User: What is the target, and where does the binder sit on it?

Model: It is a branched-chain amino acid aminotransferase from Bacillaceae, or possibly one domain of it. The site is a stretch of beta strands and neighboring loops, mixing acidic and hydrophobic side chains. A 78-residue minibinder meets it mainly through its first helix. All structures and binding effects here are model predictions, not experimental findings.

User: The target sequence is: MDFQEAYVERCDKETENVLAVEEASFLNNKISYFKEHKNEYMYIELDAFEAVKIDGLTLEMDDVFGTYSVMAGLKLQKKWEAAIKNFLDENLSGEGPKYSMLFNQQDGLWDLNFTLNYLTSFEENESISKAVQIIIDFLATLNNHIK

The starting binder is: GRSLAVLERLERRRLWALFKAKAKEIMDDYEAKRAASGGGEEAEAILREYKARMKKAMEDDEARVRALRPEQAERRRQ

Backbone model:
Amino acid sequence: MDFQEAYVERCDKETENVLAVEEASFLNNKISYFKEHKNEYMYIELDAFEAVKIDGLTLEMDDVFGTYSVMAGLKLQKKWEAAIKNFLDENLSGEGPKYSMLFNQQDGLWDLNFTLNYLTSFEENESISKAVQIIIDFLATLNNHIK
Amino acid sequence: GRSLAVLERLERRRLWALFKAKAKEIMDDYEAKRAASGGGEEAEAILREYKARMKKAMEDDEARVRALRPEQAERRRQ
């Protein structure tokens, strides 16, 4: 995975402060970094996000369920609500909450949250960059399904 | 960096975290009751209660998000 153009912020969950603007090489860390630093989340911008219609992506550890949570603004029209929900229902599998999506009329996009661990392609020993690629691939499949 | 839209989304993320904490509580209670159950009608009642509590938790989450949106719009005008 080569995201050399990535813009990466490491942020504090409690204060929302940017702790550091990281070099793209931060993405070479294991995703378990966030299990060891539960007070942090990552915000990332990538050129590749345009093709999958998201404005940016956050990744954090959910200490309650021991899973990774992904949040993004998904640029799909409200009329696709049922199709998006059906896709998510079919492609996320787990015992806890799988996803939340709420249309934000002010910004014209979906506030999408989903549990990364509930994708069959995800493995916990992966790098952050691999996890990001898995998310991009998942969203690409979603977008192809919606058209 | 993070736009105003992203920061407001992060505020809604916190509400999602509150829902997940409540959902975990409901799930743990269900598992404990199920494990102690003798089966049959008792097990069915426990499952119905679990589903009702989870539905209520989801509705409460939606209400919290709905209440937050007018506040965010007003703050943007400030």
């Amino acid at each position: 995975m080569d995201f050399q153009e990535a813009y990466v912020e490491r942020c504090d969950k409690e204060t929302e402060n940017v702790l550091a603007v990281e070099e793209a090489s931060f993405l070479n860390n294991k995703i378990s970094y966030f299990k060891e630093h539960k007070n942090e989340y990552m915000y990332i911008e990538l050129d590749a996000f345009e093709a999958v219609k998201i404005d940016g992506l956050t990744l954090e550890m959910d200490d309650v369920f021991g899973t990774y949570s992904v949040m993004a603004g998904l640029k799909l029209q409200k009329k696709w609500e049922a199709a998006i929900k059906n896709f998510l229902d079919e492609n996320l599998s787990g015992e806890g909450p799988k996803y939340s999506m709420l249309f934000n009329q002010q910004d014209g996009l979906w506030d999408l949250n989903f549990t990364l661990n509930y994708l069959t392609s995800f493995e916990e020993n992966e790098s952050i960059s691999k996890a990001v690629q898995i998310i991009i691939d998942f969203l690409a499949t979603l977008n192809n399904h919606i058209k | 960096g993070r736009s105003l839209a992203v920061l407001e989304r992060l505020e809604r993320r916190r509400l999602w975290a509150l829902f997940k904490a409540k959902a975990k509580e409901i799930m743990d209670d269900y598992e404990a009751k199920r494990a102690a159950s003798g089966g049959g009608e008792e097990a069915e009642a426990i499952l119905r209660e679990y589903k009702a509590r989870m539905k209520k938790a989801m509705e409460d989450d939606e209400a919290r998000v709905r209440a937050l949106r007018p506040e965010q719009a007003e703050r943007r005008r400030q």

Each trial is compared with the parent sequence, the best design so far. What does Arg13His do?

Model: It comes out ahead in the prediction and enters the parent sequence. In helix 1, Arg13 forms salt bridges with target Glu16 and Glu60. Histidine gives these up, hydrogen bonds to target Glu60 and Asn113, and keeps the contact with Met71. A compact polar ring may fit here more easily than a long cation.

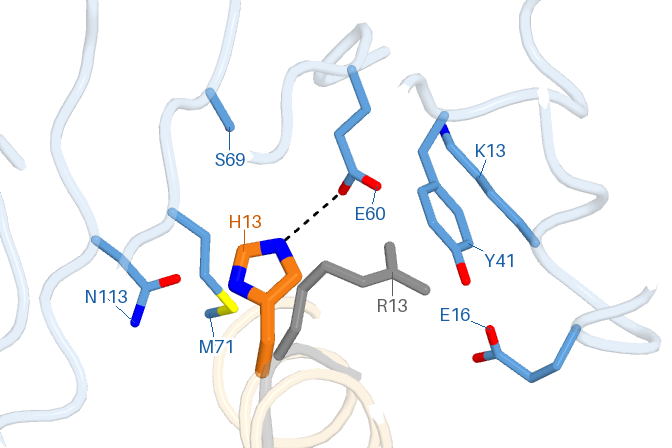
Arg13His near target Glu60, Met71 and Asn113, with the old side chain gray, the new one orange and target residues blue. Each close-up shows one of several predicted models, with close polar atoms joined by dashes; only those that persist from model to model count as bonds in the text.

User: What about Arg9Tyr, a turn earlier in that helix?

Model: The design is predicted to bind far worse. Arg9 pairs with target Asp55 and Asp111 and lies against Ala72 and Gly73. Neutral tyrosine cannot form salt bridges, and the pose shifts, placing it by target Tyr41, Glu60 and Met71. Arginine's charge and reach probably help hold the helix in position.

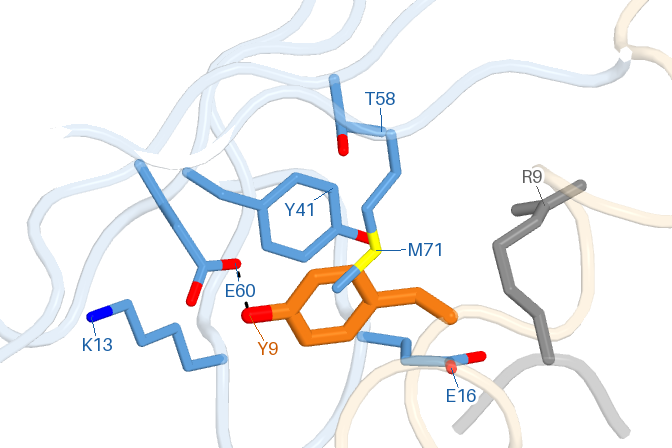
Arg9Tyr with target Tyr41, Glu60 and Met71, the old binder overlaid on the new pose.

User: And Lys24Asp, farther along helix 1?

Model: The prediction is about level, so the parent sequence stays. Lysine rests against Val64 and Phe65 in a target loop, while the shorter aspartate reaches only Phe65. Neither the charge reversal nor the lost contact seems to matter much.

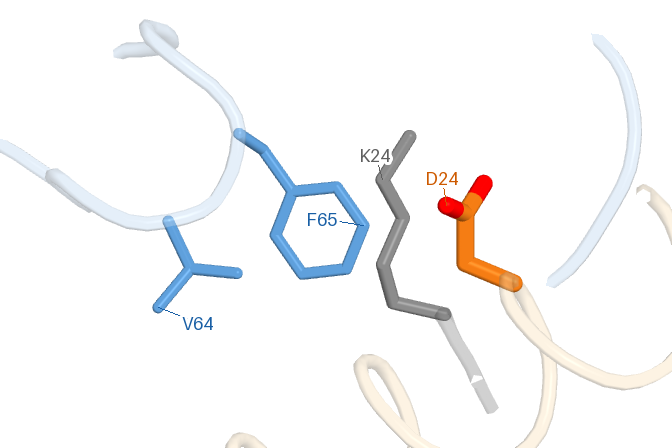
Lys24Asp beside target Val64 and Phe65.

User: How does Trp16Ala fare?

Model: It falls behind in the prediction and is dropped. The tryptophan, midway along helix 1, covers target Tyr99, Ser100 and Asn113, whereas alanine makes no steady contact. Losing that broad ring likely leaves the patch uncovered.

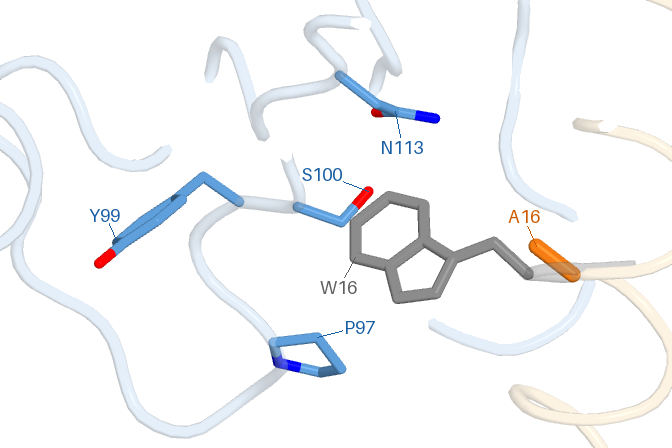
Trp16Ala with target Pro97, Tyr99, Ser100 and Asn113.

User: What happens with Gly1Arg/Val6Phe?

Model: Predicted binding is essentially unchanged, and neither swap is kept. At the binder's tip, Arg1 retains glycine's backbone hydrogen bond to target Glu45, adds one to Tyr43 and touches Tyr7. In helix 1, Phe6 extends valine's contact with target Tyr43 to Thr58 and Met71. Binder Leu10 loses target Thr58, however, so the added bulk may partly just replace existing packing.

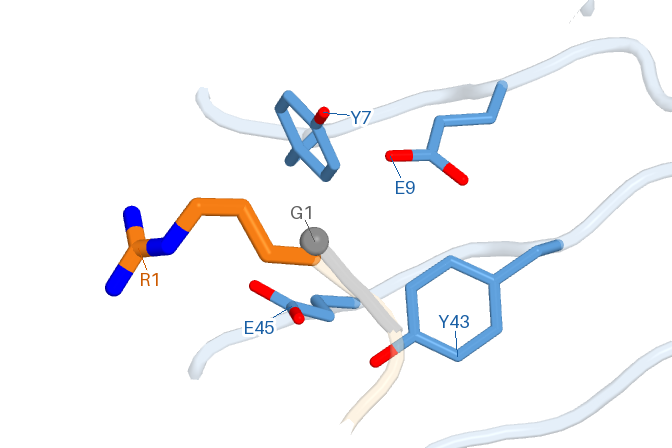
Gly1Arg with target Tyr7, Tyr43 and Glu45.

User: What does Lys20Leu do?

Model: This one is predicted to bind better and is carried forward. In helix 1, Lys20 makes a salt bridge with target Asp62 and a hydrogen bond to Ser69, next to Phe65 and Pro97. Leucine loses those polar bonds but nestles among target Asp62, Val64, Phe65 and Pro97. Closer packing against these largely hydrophobic loops may outweigh lysine's bonds.

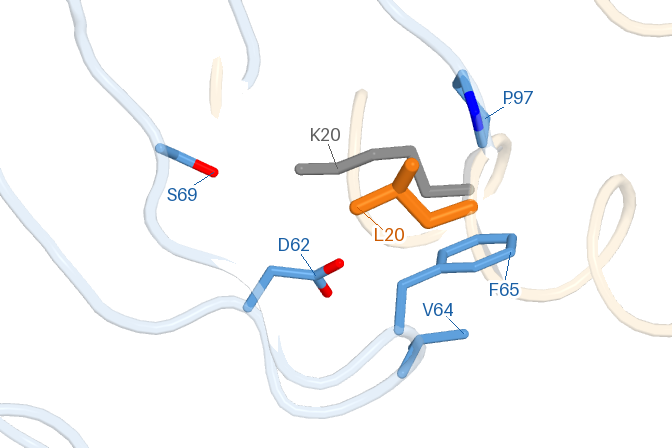
Lys20Leu among target Asp62, Val64, Phe65 and Pro97.

User: And Asp61Tyr/Arg69Met, both in helix 2?

Model: The pair comes out ahead in the prediction, and both join the parent sequence. Asp61 only grazes target Ser100 and Leu102, while tyrosine lies against both and hydrogen bonds to Ser100. Met69 trades arginine's hydrogen bond to the target Phe103 backbone for contact with Asn104. Fuller coverage of this strand may explain the gain, but neither swap can be credited alone.

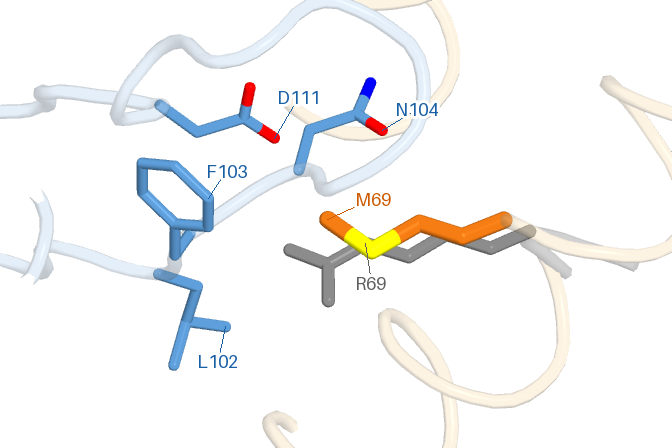
Arg69Met near target Leu102, Phe103 and Asn104.

User: What about Ala5His?

Model: The prediction shows no real change, so alanine stays. Near the start of helix 1, it scarcely reaches target Asp107, to which histidine forms a hydrogen bond. A bond to this loop may be worth little more than the bonds to water it replaces.

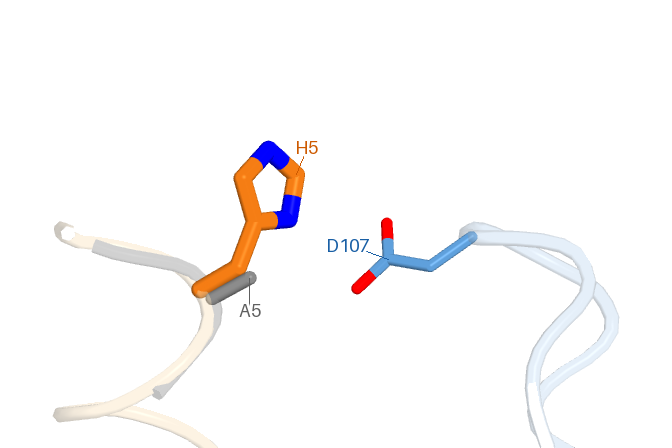
Ala5His beside target Asp107.

User: How does Ala21Leu compare?

Model: It is level with the parent sequence in the prediction and is not adopted. Leucine turns a glancing contact between helix 1 and target Val64 into a full one, while binder His13 loses its hydrogen bond to target Asn113. Extra hydrophobic bulk here brings no evident net benefit.

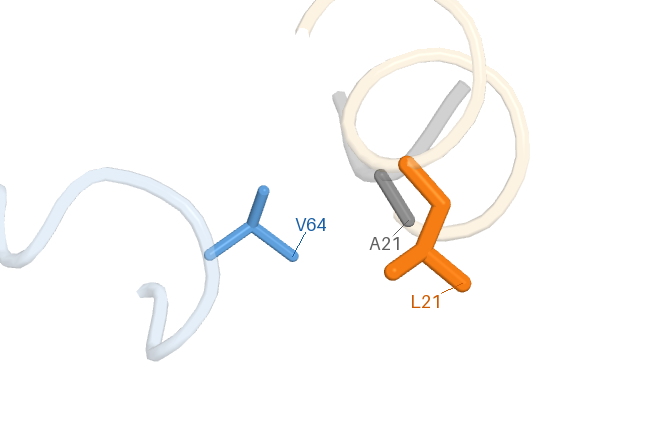
Ala21Leu beside target Val64.

User: What about Arg2Lys/Arg9His?

Model: That design lands far behind in the prediction. In the binder's opening loop, Arg2 forms salt bridges with target Glu9 and Glu16 and a hydrogen bond to Tyr41, whereas lysine only touches Tyr7. His9 loses the salt bridges to target Asp55 and Asp111 and bonds to Thr58 and Glu60 as the pose shifts. The resemblance to Arg9Tyr suggests that losing Arg9 is costly, though this trial cannot separate the swaps.

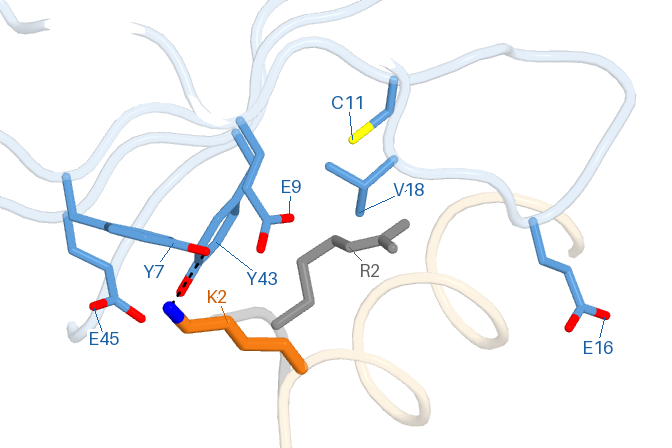
Arg2Lys with target Tyr7, Glu9 and Glu16.

User: And Ala73Gln, in helix 2?

Model: Predicted binding holds steady, and the swap is set aside. Both side chains touch target Gln106, and glutamine's amide finds no new partner.

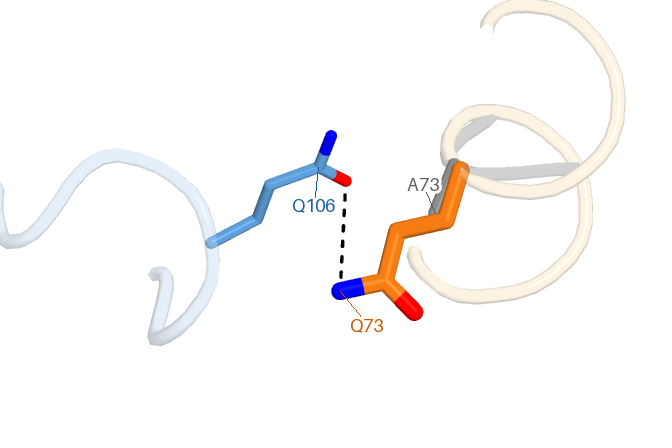
Ala73Gln beside target Gln106.

User: What does His13Asp do?

Model: It comes out about even in the prediction, so histidine remains. Aspartate keeps the contact with target Met71 but loses the hydrogen bonds to Glu60 and Asn113, and brings its negative charge near Asp111. Binder Arg9 also loses its salt bridge to that residue. The contacts do not explain why this is tolerated, but they suggest histidine's hydrogen bonds are dispensable.

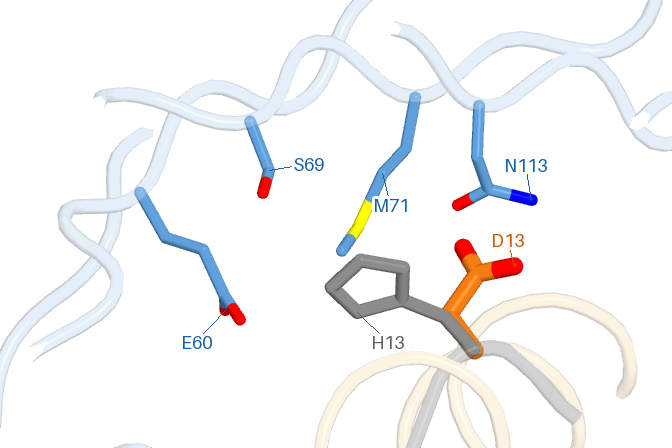
His13Asp with target Glu60, Met71 and Asn113.

User: How about Arg2Pro/His13Tyr?

Model: The prediction hardly moves, and neither swap is retained. Proline gives up Arg2's salt bridges and hydrogen bonds and touches target Val18. Tyr13 lies against target Glu60 and Met71 and hydrogen bonds to Ser69. Unless tyrosine is compensating, Arg2 matters less than its contacts imply.

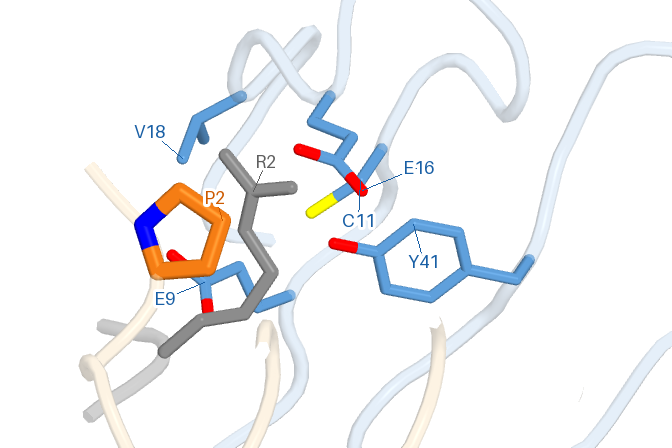
Arg2Pro with target Glu9, Glu16 and Val18, the old binder overlaid on the new pose.

User: What happens with Trp16Tyr?

Model: The two tie, roughly, in the prediction, and tryptophan stays. Tyrosine loses target Pro97 but still covers Tyr99, Ser100 and Asn113. Given the alanine result, this suggests that the patch favors a sizeable ring and that either one serves.

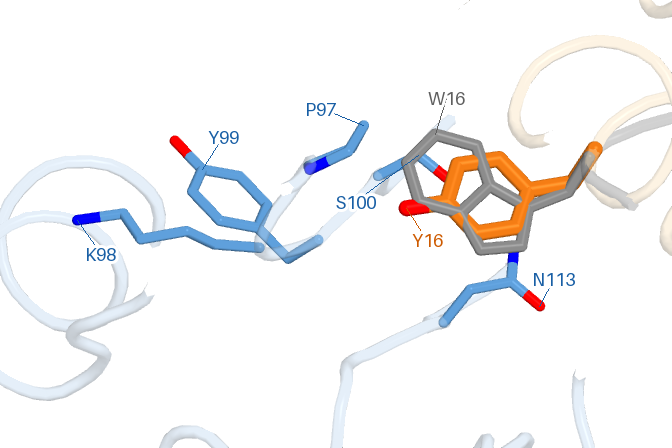
Trp16Tyr with target Pro97, Tyr99, Ser100 and Asn113.

User: And His13Tyr/Phe19His?

Model: Predicted binding is much the same, leaving the parent sequence as it is. Tyr13 hydrogen bonds to target Glu60 and Ser69, in place of histidine's Glu60 and Asn113, and still meets Met71. Farther along helix 1, His19 rests on target Pro97 as phenylalanine does. Each new ring seems to fill its predecessor's role.

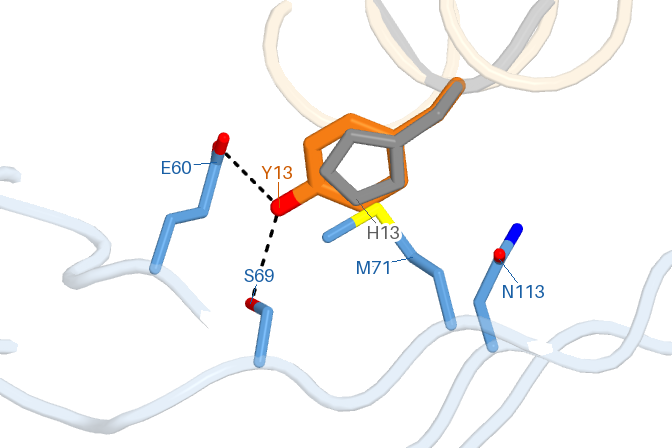
His13Tyr with target Glu60, Ser69, Met71 and Asn113.

User: What about Lys24His?

Model: It makes no appreciable difference to the prediction and is not carried forward. Histidine touches target Val64 and Phe65 just as lysine does. Together with the aspartate result, this points to a permissive position.

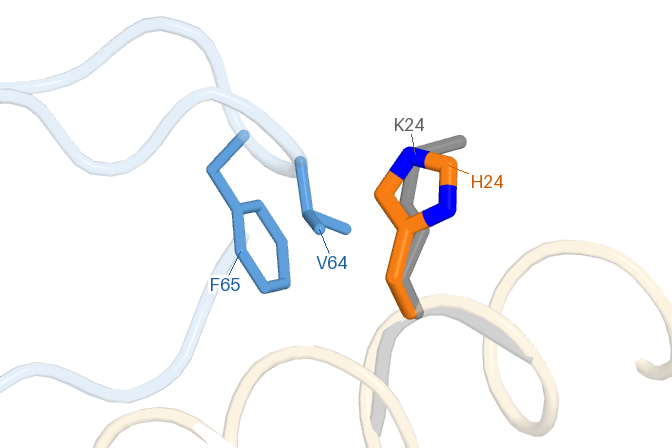
Lys24His beside target Val64 and Phe65.

User: How does Leu20Arg fare?

Model: It is predicted to bind about as well, so leucine stays. Arginine keeps leucine's contact with target Phe65, forms a salt bridge with Asp62, and hydrogen bonds to Thr67, Thr115 and the Pro97 backbone. Charge itself was therefore probably not lysine's drawback. This spot seems to accept either snug hydrophobic packing or arginine's wider polar network.

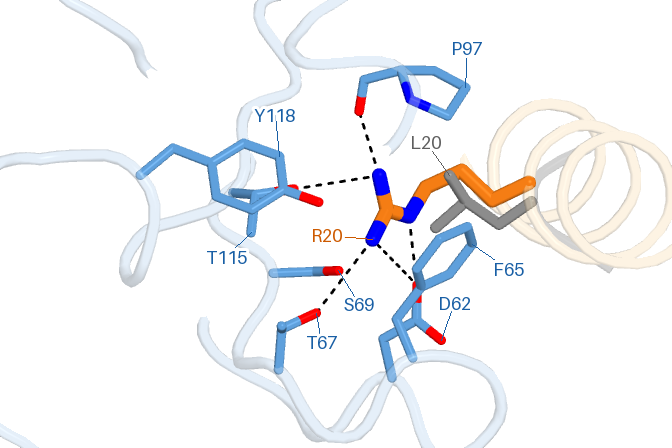
Leu20Arg with target Asp62, Phe65, Thr67, Pro97 and Thr115.

User: Which design is best overall?

Model: The one carrying Arg13His/Lys20Leu/Asp61Tyr/Arg69Met. It comes out far ahead of the starting binder in the prediction, with a confidently modelled interface.

Its sequence is: GRSLAVLERLERHRLWALFLAKAKEIMDDYEAKRAASGGGEEAEAILREYKARMKKAMEDYEARVRALMPEQAERRRQ

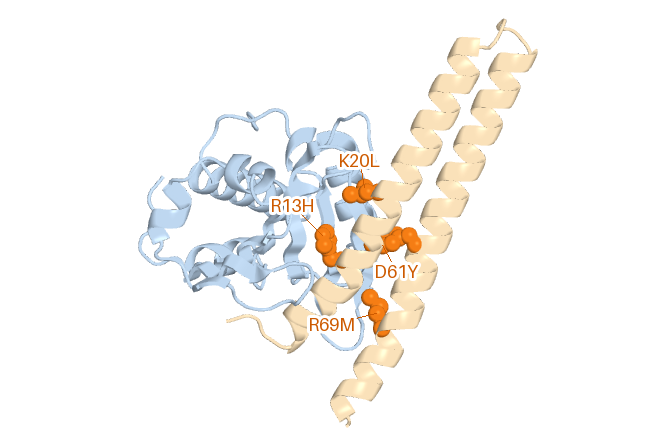
The final complex, with the target pale blue, the binder pale orange and side chains that differ from the start as orange spheres.

User: What does this target want from a binder?

Model: The predictions favor arginine at binder position 9, facing target Asp55 and Asp111, and an aromatic ring at 16, over target Tyr99, Ser100 and Asn113. At binder position 13, beside target Met71, they prefer histidine to arginine, although aspartate does about as well, as does tyrosine in the pairs tried. At 20, by target Asp62, Phe65 and Pro97, they prefer leucine to lysine, with arginine matching leucine. In helix 2, they favor Tyr61 and Met69 together, along the target strand from Ser100 to Asn104.

Binder position 24 tolerates varied side chains, and larger ones at 5, 21 and 73 bring no predicted gain. The changes to avoid, by these predictions, are replacing Arg9 with a ring, which shifts the pose in both designs that do so, and trimming position 16 to alanine.